# A nanobody against phosphopantetheine adenylyltransferase

Target, bacterial phosphopantetheine adenylyltransferase: MSVNRRIAVYPGTFDPITLGHIDVLRRAGHIFDHVMVAVAPSDSKSPWFSLDERLAMAREACSDLPNVSVETLSGLTAEFARSRGAAVIIRGLRKFSDFEFEFDLAHANRLLAPEIETVVLMPSKEQFVTSSSFVKDIARHRIAAAADFVPPCVMPRLKAKMATLSK

Starting nanobody, numbered sequentially rather than by an antibody scheme: QVQLQESGGGLVQPGGSLRLSCAASGSISNFVFMGWYRQAPGKQRELVAAITSSGTPGYADSVKGRFTISRDNAKNTVYLQMNSLKPEDTAVYYCTANREGERSLYWGQGTQVTVSS

A model of the two together, with the target as the first chain:
């Protein structure tokens, strides 16, 4: 299957999607004609939000971004990208400790799908520390402060989640 | 926690064959890939073969045409058939896997492969 150099996949759990993710997507929009946000259906850490909730939040958050679509990720990201005609996998790099894994993952993807390239985009310094884990930590201590780090559509879901978590 | 255990290493003459096995202690259904790294003394580790959950294999140029990776989901095992072995294939071979959603790899303990006349 042929791939298009101007189509990229941005994979992640997005639990929830954050302004850090949106910043990466905005930067990707300067490079690629289309970006597919690929939401992982599961992870070993038991996400706060269901797959359907994470898809809904991502779609709402990206509704004003031109040429962004949201799908469920299945299998290896490189195979998913190939099946959708995308030539590029976008990874965000926020912490040095993530680099070793990203390096190994990129090598595996190259071995398994050599026509697919991995591109690392760095968020702006305003969003450098913004991750789903960071947002969750803020929400546990100061839920109102989380508003500075998530798309507006995420706040109601975050508040509802906090109302159901025991102390 | 899943553990990976390699077996099948040993001493073999150039041109010979070996089959490595990597058995997982639990289901491999949510691993997005499994693969084999090797590391010779004083060298950096090298990913030589990998296989996706759907069964698509990939190979490093140094082993392409000589090594074949396969998986048996019912036995939670991945195999590396190594043919036409050369002295430069001498290394410790490590099984590795990535579980969907995790930002780390599982690693086995390694099995020694020595190709010497």

Every structure and binding outcome here comes from prediction, not measurement.

## The CDR loops

Round 1 makes T52G+G101S+R103N in the starting nanobody, and the modelled interaction gets weaker. In CDR2, T52 hydrogen-bonds to target E79 and rests against target L76 and L112; glycine loses the bond and most of the packing. In CDR3, R103 forms salt bridges with target D98 and E102, which asparagine trades for a hydrogen bond to target R91. Either loss could outweigh the new contact of S101 with target G12.

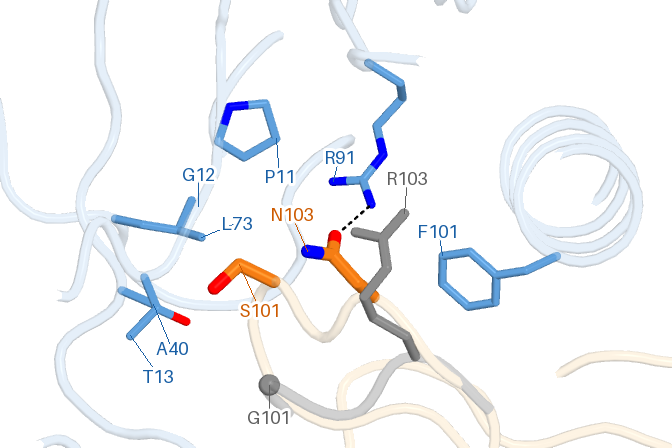
R103N and G101S near target G12, R91 and F101, with old side chains gray, new ones orange and target residues blue. Dashes in these pictures mark polar contacts in a single prediction; some don't hold up in repeat predictions, and the text doesn't count them.

Round 2, T52W+E100F, brings a large predicted loss. Tryptophan keeps the contacts with target L76 and L112 and reaches target N109, but gives up the bond to E79. In CDR3, F100 lies against target S42 and D43, where the glutamate met P41. The binder's V32 also leaves target L76, so the added bulk may disturb neighbouring packing.

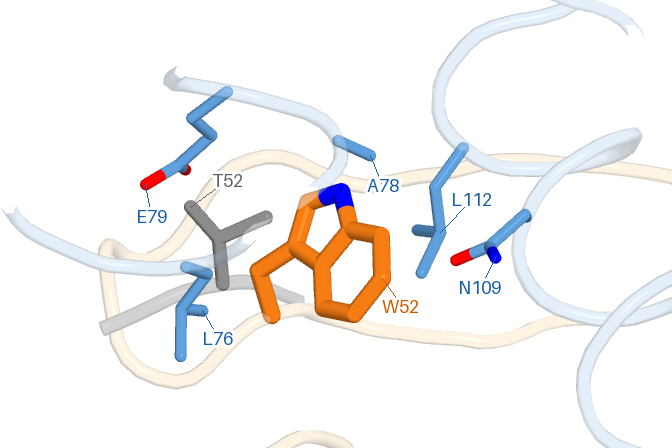
T52W among target L76, E79, N109 and L112.

With Y59N+R99N in round 3, predicted affinity is lower. Neither site has much contact to lose: binder position 59 grazes target L111 either way, and R99 has no steady partner. Elsewhere, however, the binder's T52 and S54 lose their hydrogen bonds to target E79, suggesting an indirect cost.

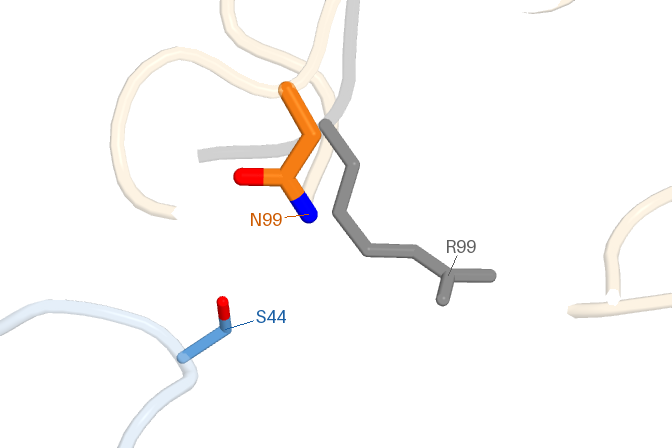
R99N beside target S44, with the old binder laid onto the new pose.

Round 4 tries V32F+G58L, which is predicted to be very harmful. Beforehand, V32 in CDR1 sits against target L76, and G58 in CDR2 skims target L111 and L112. The variant cannot be placed reliably, so its contacts are unknown. One or both sites may lack room for a larger side chain.

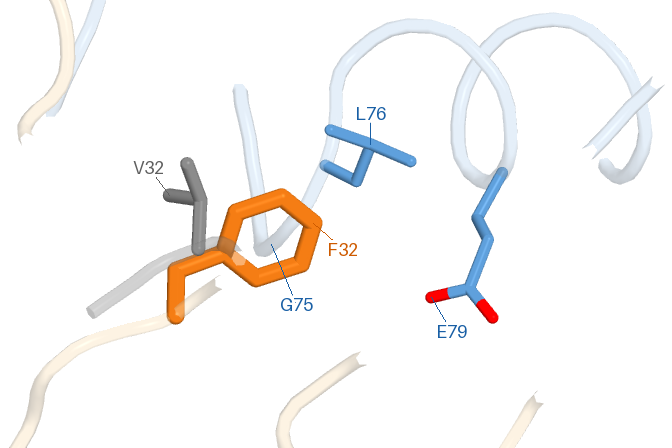
V32F near target G75, L76 and E79, with the variant laid onto the earlier design's pose.

In round 5, P57A+Y59F is predicted to be harmless, with no gain either. Before and after, these CDR2 positions only brush target L112 and L111, respectively. Neither the proline ring nor the tyrosine hydroxyl seems important here.

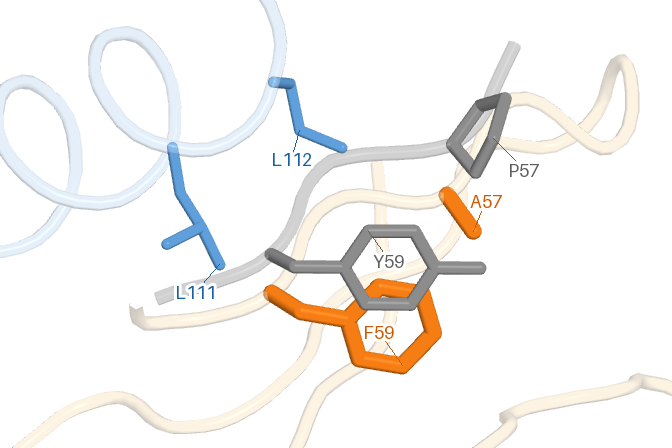
P57A and Y59F beside target L111 and L112.

Round 6, Y59W+S104Y, leaves predicted affinity about the same. Despite their size, W59 still only grazes target L111, and Y104 in CDR3 does the same at target F101. Extra aromatic surface presumably adds little unless it is buried against the target.

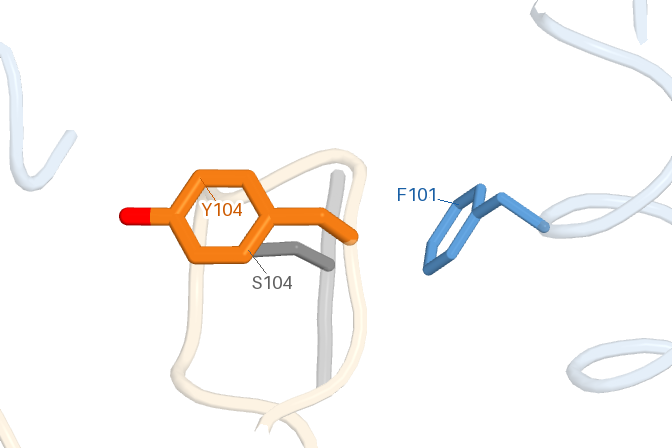
S104Y beside target F101.

Round 7 introduces A50Y+T56K+E100Y, and the modelled interaction gets much weaker. The original binder residues supply packing from A50 to target L112, a hydrogen bond from T56 to target E79, and contact from E100 to target P41. No trustworthy pose emerges for the variant. Crowding by tyrosine in an alanine's space is plausible, but the substitutions cannot be separated.

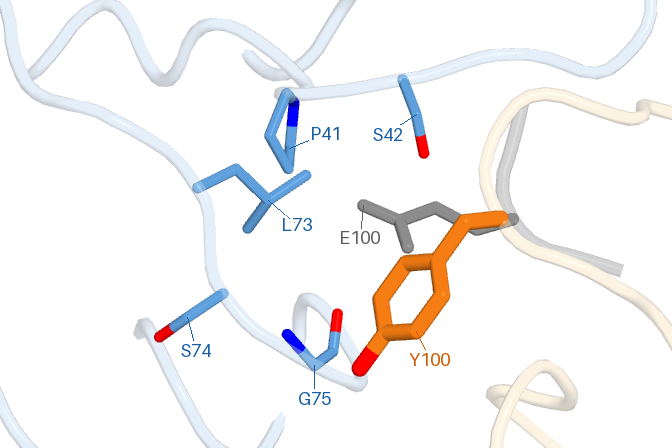
E100Y near target P41, S42 and L73, with the variant laid onto the earlier design's pose.

## CDR3 and the helix around target F101

Round 8, S104F+L105Y, gives a predicted loss, so the starting sequence remains the working design. Like the leucine it replaces, the binder's Y105 lies against target F101 and D104, and it adds a hydrogen bond to the backbone of target L105. Binder F104 stays peripheral, while binder N98 loses contact with target F101. An extra hydrogen bond need not pay, perhaps because burying a hydroxyl costs its interactions with water.

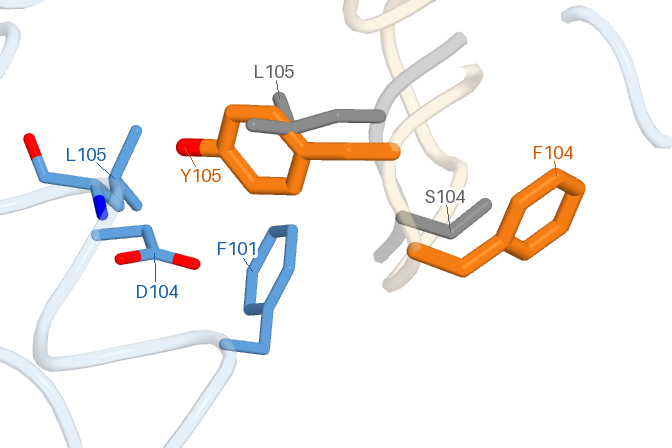
L105Y and S104F facing target F101, D104 and L105.

Round 9, N98Y+S104P, gives a predicted gain and becomes the working design. Where N98 touches only target F101, tyrosine spans target F101 and L105, a hydrophobic patch suited to a ring. The binder's E100 also gains packing with target L73 and a hydrogen bond to target T77. P104 hardly meets the target but may stiffen CDR3, so either substitution could contribute.

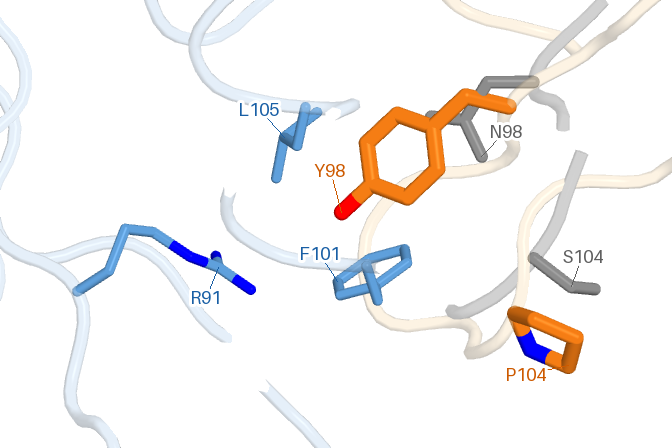
N98Y and S104P near target R91, F101 and L105.

Predicted affinity is far lower after round 10, G101R+L105T. Binder G101 hydrogen-bonds through its backbone to target K45; arginine instead meets target G12 and A40 and forms a salt bridge with target D43. Meanwhile, the small, polar T105 surrenders most of leucine's packing against target F101 and D104, and binder Y98 loses target L105. The salt bridge apparently cannot make up for what is lost.

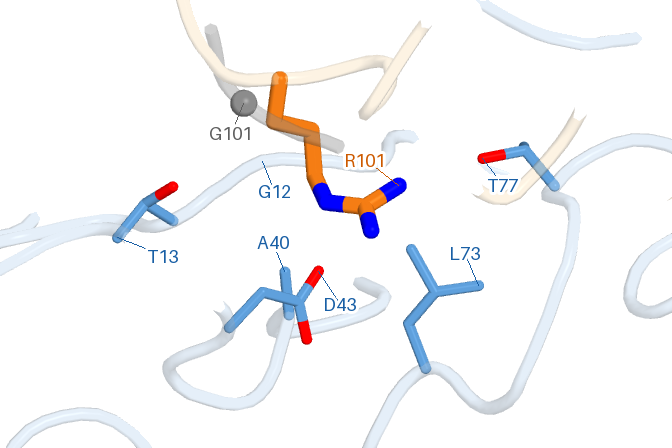
G101R among target G12, A40 and D43.

## The surface around target L76, T77 and E79

In round 11, V32A+T52S+S53N is predicted to be helpful, and all three substitutions enter the working design. A32 still touches target L76. S52 keeps the hydrogen bond to target E79 while shedding threonine's packing, and N53 has no steady partner. Elsewhere, binder E100 adds a bond to the backbone of target T77, and framework Y37 bonds to target D104. Smaller side chains may let the loops settle better.

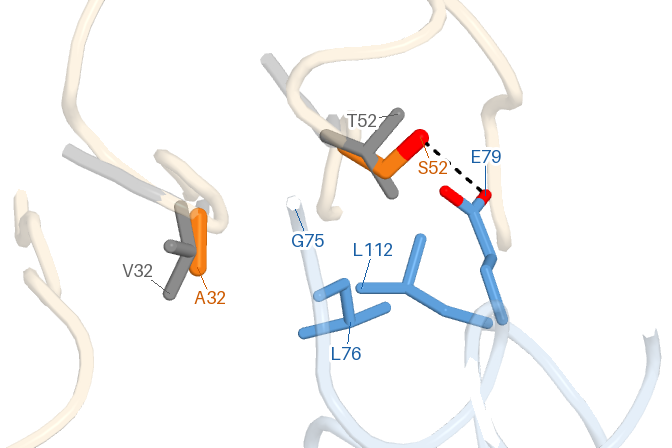
T52S and V32A near target L76, E79 and L112.

Round 12 makes R99E+E100W in CDR3, and the modelled interaction weakens. E99 remains against target S44 but lacks arginine's hydrogen bond to it. W100 retains target L73 but loses the glutamate's bonds to the side chain and backbone of target T77. These sites appear to reward hydrogen bonding beyond simple contact.

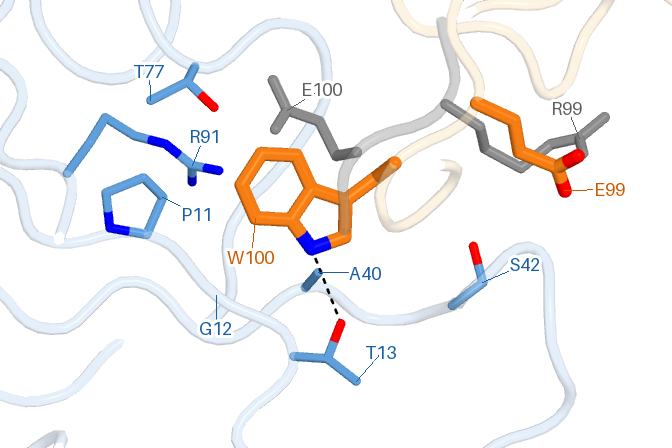
E100W and R99E near target A40, S42 and T77.

A large predicted loss follows F33V+E100Y in round 13. In CDR1, F33 covers target L105, A108 and L112 along one helix face; valine keeps only L112 of these and touches target L76. Y100 lies against target A40 and L73 without bonding to T77. Both the reduced hydrophobic cover and the missing bonds are likely costs.

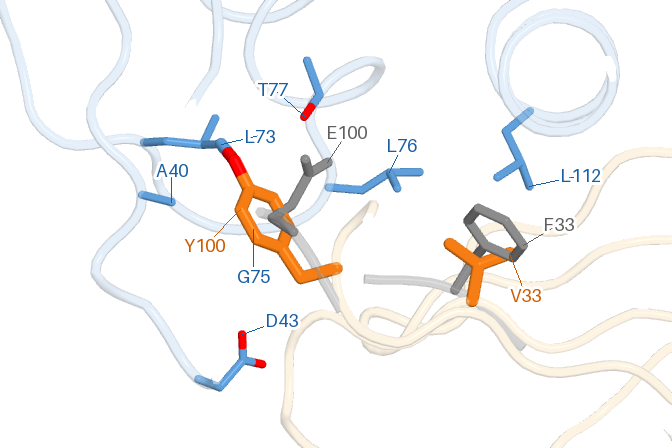
E100Y and F33V near target L73, L76, T77 and L112.

Round 14, A32L+G58D+E102F, is predicted to be very harmful. In the working design, A32 meets target L76, G58 skims target L111 and L112, and E102 in CDR3 bonds to target S44 and touches K45. The variant has no reliable placement to compare. As in round 4, binder positions 32 and 58 grow together, which suggests crowding without showing where.

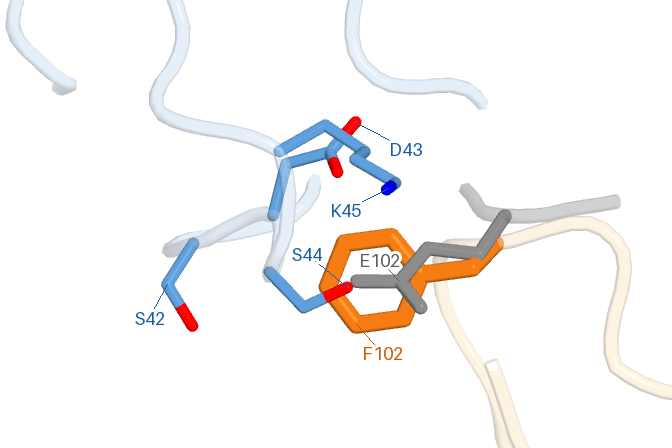
E102F beside target D43, S44 and K45.

## The target's acidic patch and neighbouring helix face

Round 15 combines Y59S+Y98L+R103N, and predicted affinity is much lower. S59 stays marginal, while L98 holds target F101 but no longer reaches target L105. N103 makes a backbone hydrogen bond to target S44, yet a neutral amide cannot replace the salt bridges to target D98 and E102. Binder E100 also loses its bonds to target T77, so several losses probably add up.

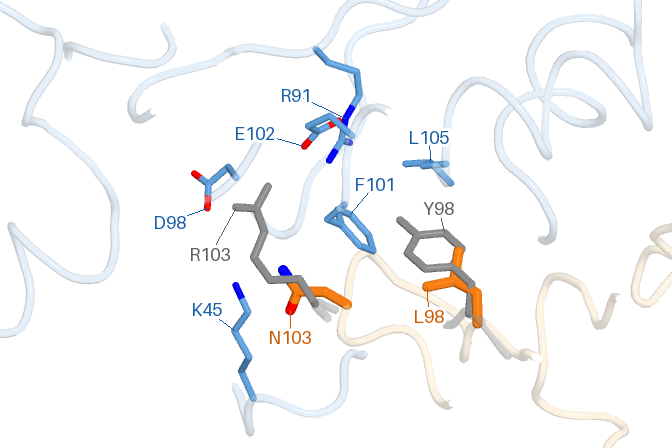
R103N and Y98L near target D98, F101, E102 and L105.

With S52D+R99K+R103H in round 16, the modelled interaction gets far weaker. D52 brings a negative charge near target E79, and binder positions 52, 54 and 56 all lose their bonds to it, consistent with repulsion. K99 touches target S44 without arginine's hydrogen bond. H103, shorter than arginine and mostly uncharged, bonds to target R91 instead of bridging to target D98 and E102.

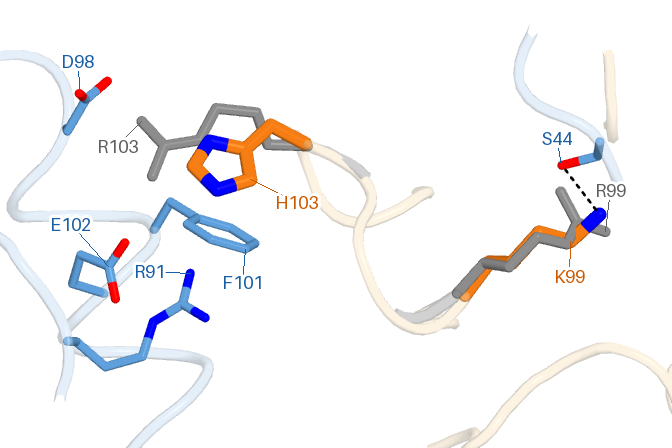
R103H and R99K near target S44, R91, D98 and E102.

Round 17, P104H+L105F, yields higher predicted affinity and is carried into the working design. Binder F105 keeps leucine's contacts with target F101 and D104 and extends to target L105, while H104 only brushes target F101. Broader hydrophobic packing is the likelier explanation, though it is not isolated. The contrast with round 8 hints that this site prefers a ring without a hydroxyl, but the neighbouring binder residues differ too.

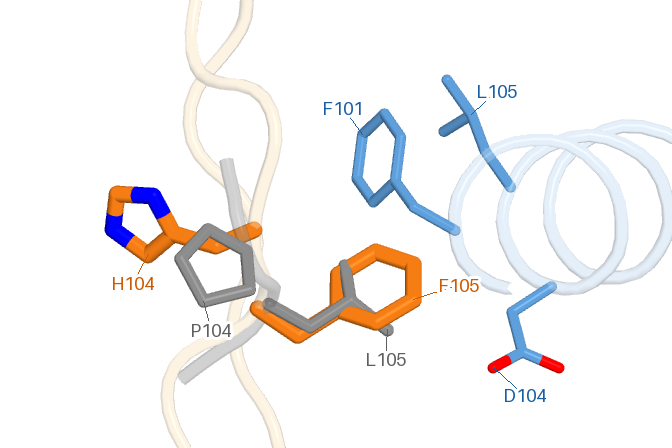
L105F and P104H facing target F101, D104 and L105.

Round 18 tries T56H+F105D, a predicted loss. H56 lacks threonine's hydrogen bond to target E79. D105 keeps only target F101 from the ring's contacts and brings a carboxylate to a helix face that already carries target D104. Lost bonding, reduced packing and like charges could each contribute.

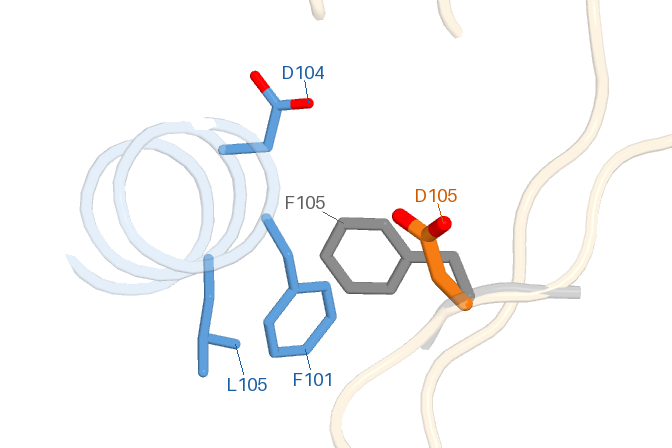
F105D facing target F101, D104 and L105.

## The interface as a whole

The best design is that of round 17, with predicted affinity far higher than at the start. It carries V32A+T52S+S53N+N98Y+S104H+L105F.

Final sequence: QVQLQESGGGLVQPGGSLRLSCAASGSISNFAFMGWYRQAPGKQRELVAAISNSGTPGYADSVKGRFTISRDNAKNTVYLQMNSLKPEDTAVYYCTAYREGERHFYWGQGTQVTVSS

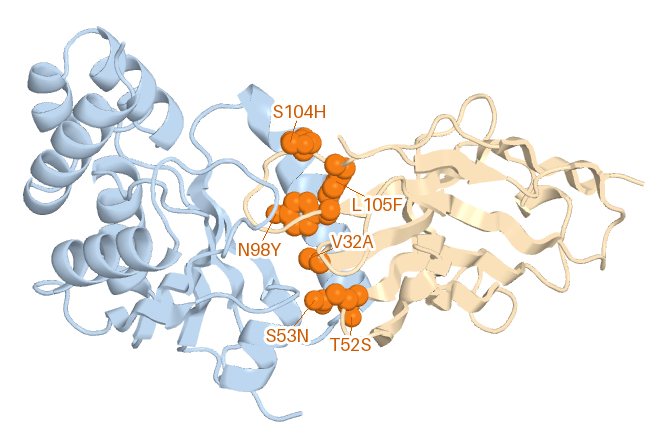
The final complex, with the target pale blue, the binder pale orange and side chains that differ from the start as orange spheres.

The predictions favor hydrophobic cover along the target helix from F101 to L112. The binder's aromatic Y98 and F105 meet target F101 and L105, while its F33, L47 and A50 together cover target A108, L111 and L112.

They also favor well-matched polar groups around that strip. Small hydroxyl side chains at binder positions 52, 54 and 56 surround target E79. Binder E100 bonds to target T77, and binder R99 to target S44. Arginine at binder position 103 pairs with target D98 and E102 despite nearby target arginines, and the untested framework R45 pairs with target E100 and D104. Binder positions 57, 59 and 104 are peripheral and accept some variety.

Because the substitutions always come in groups, the cautions are inferences. The predictions favor keeping binder positions 32, 50 and 58 small, and avoiding an acid at 52, an aromatic ring at 100, a small or polar residue at 105, and the removal of F33 or R103.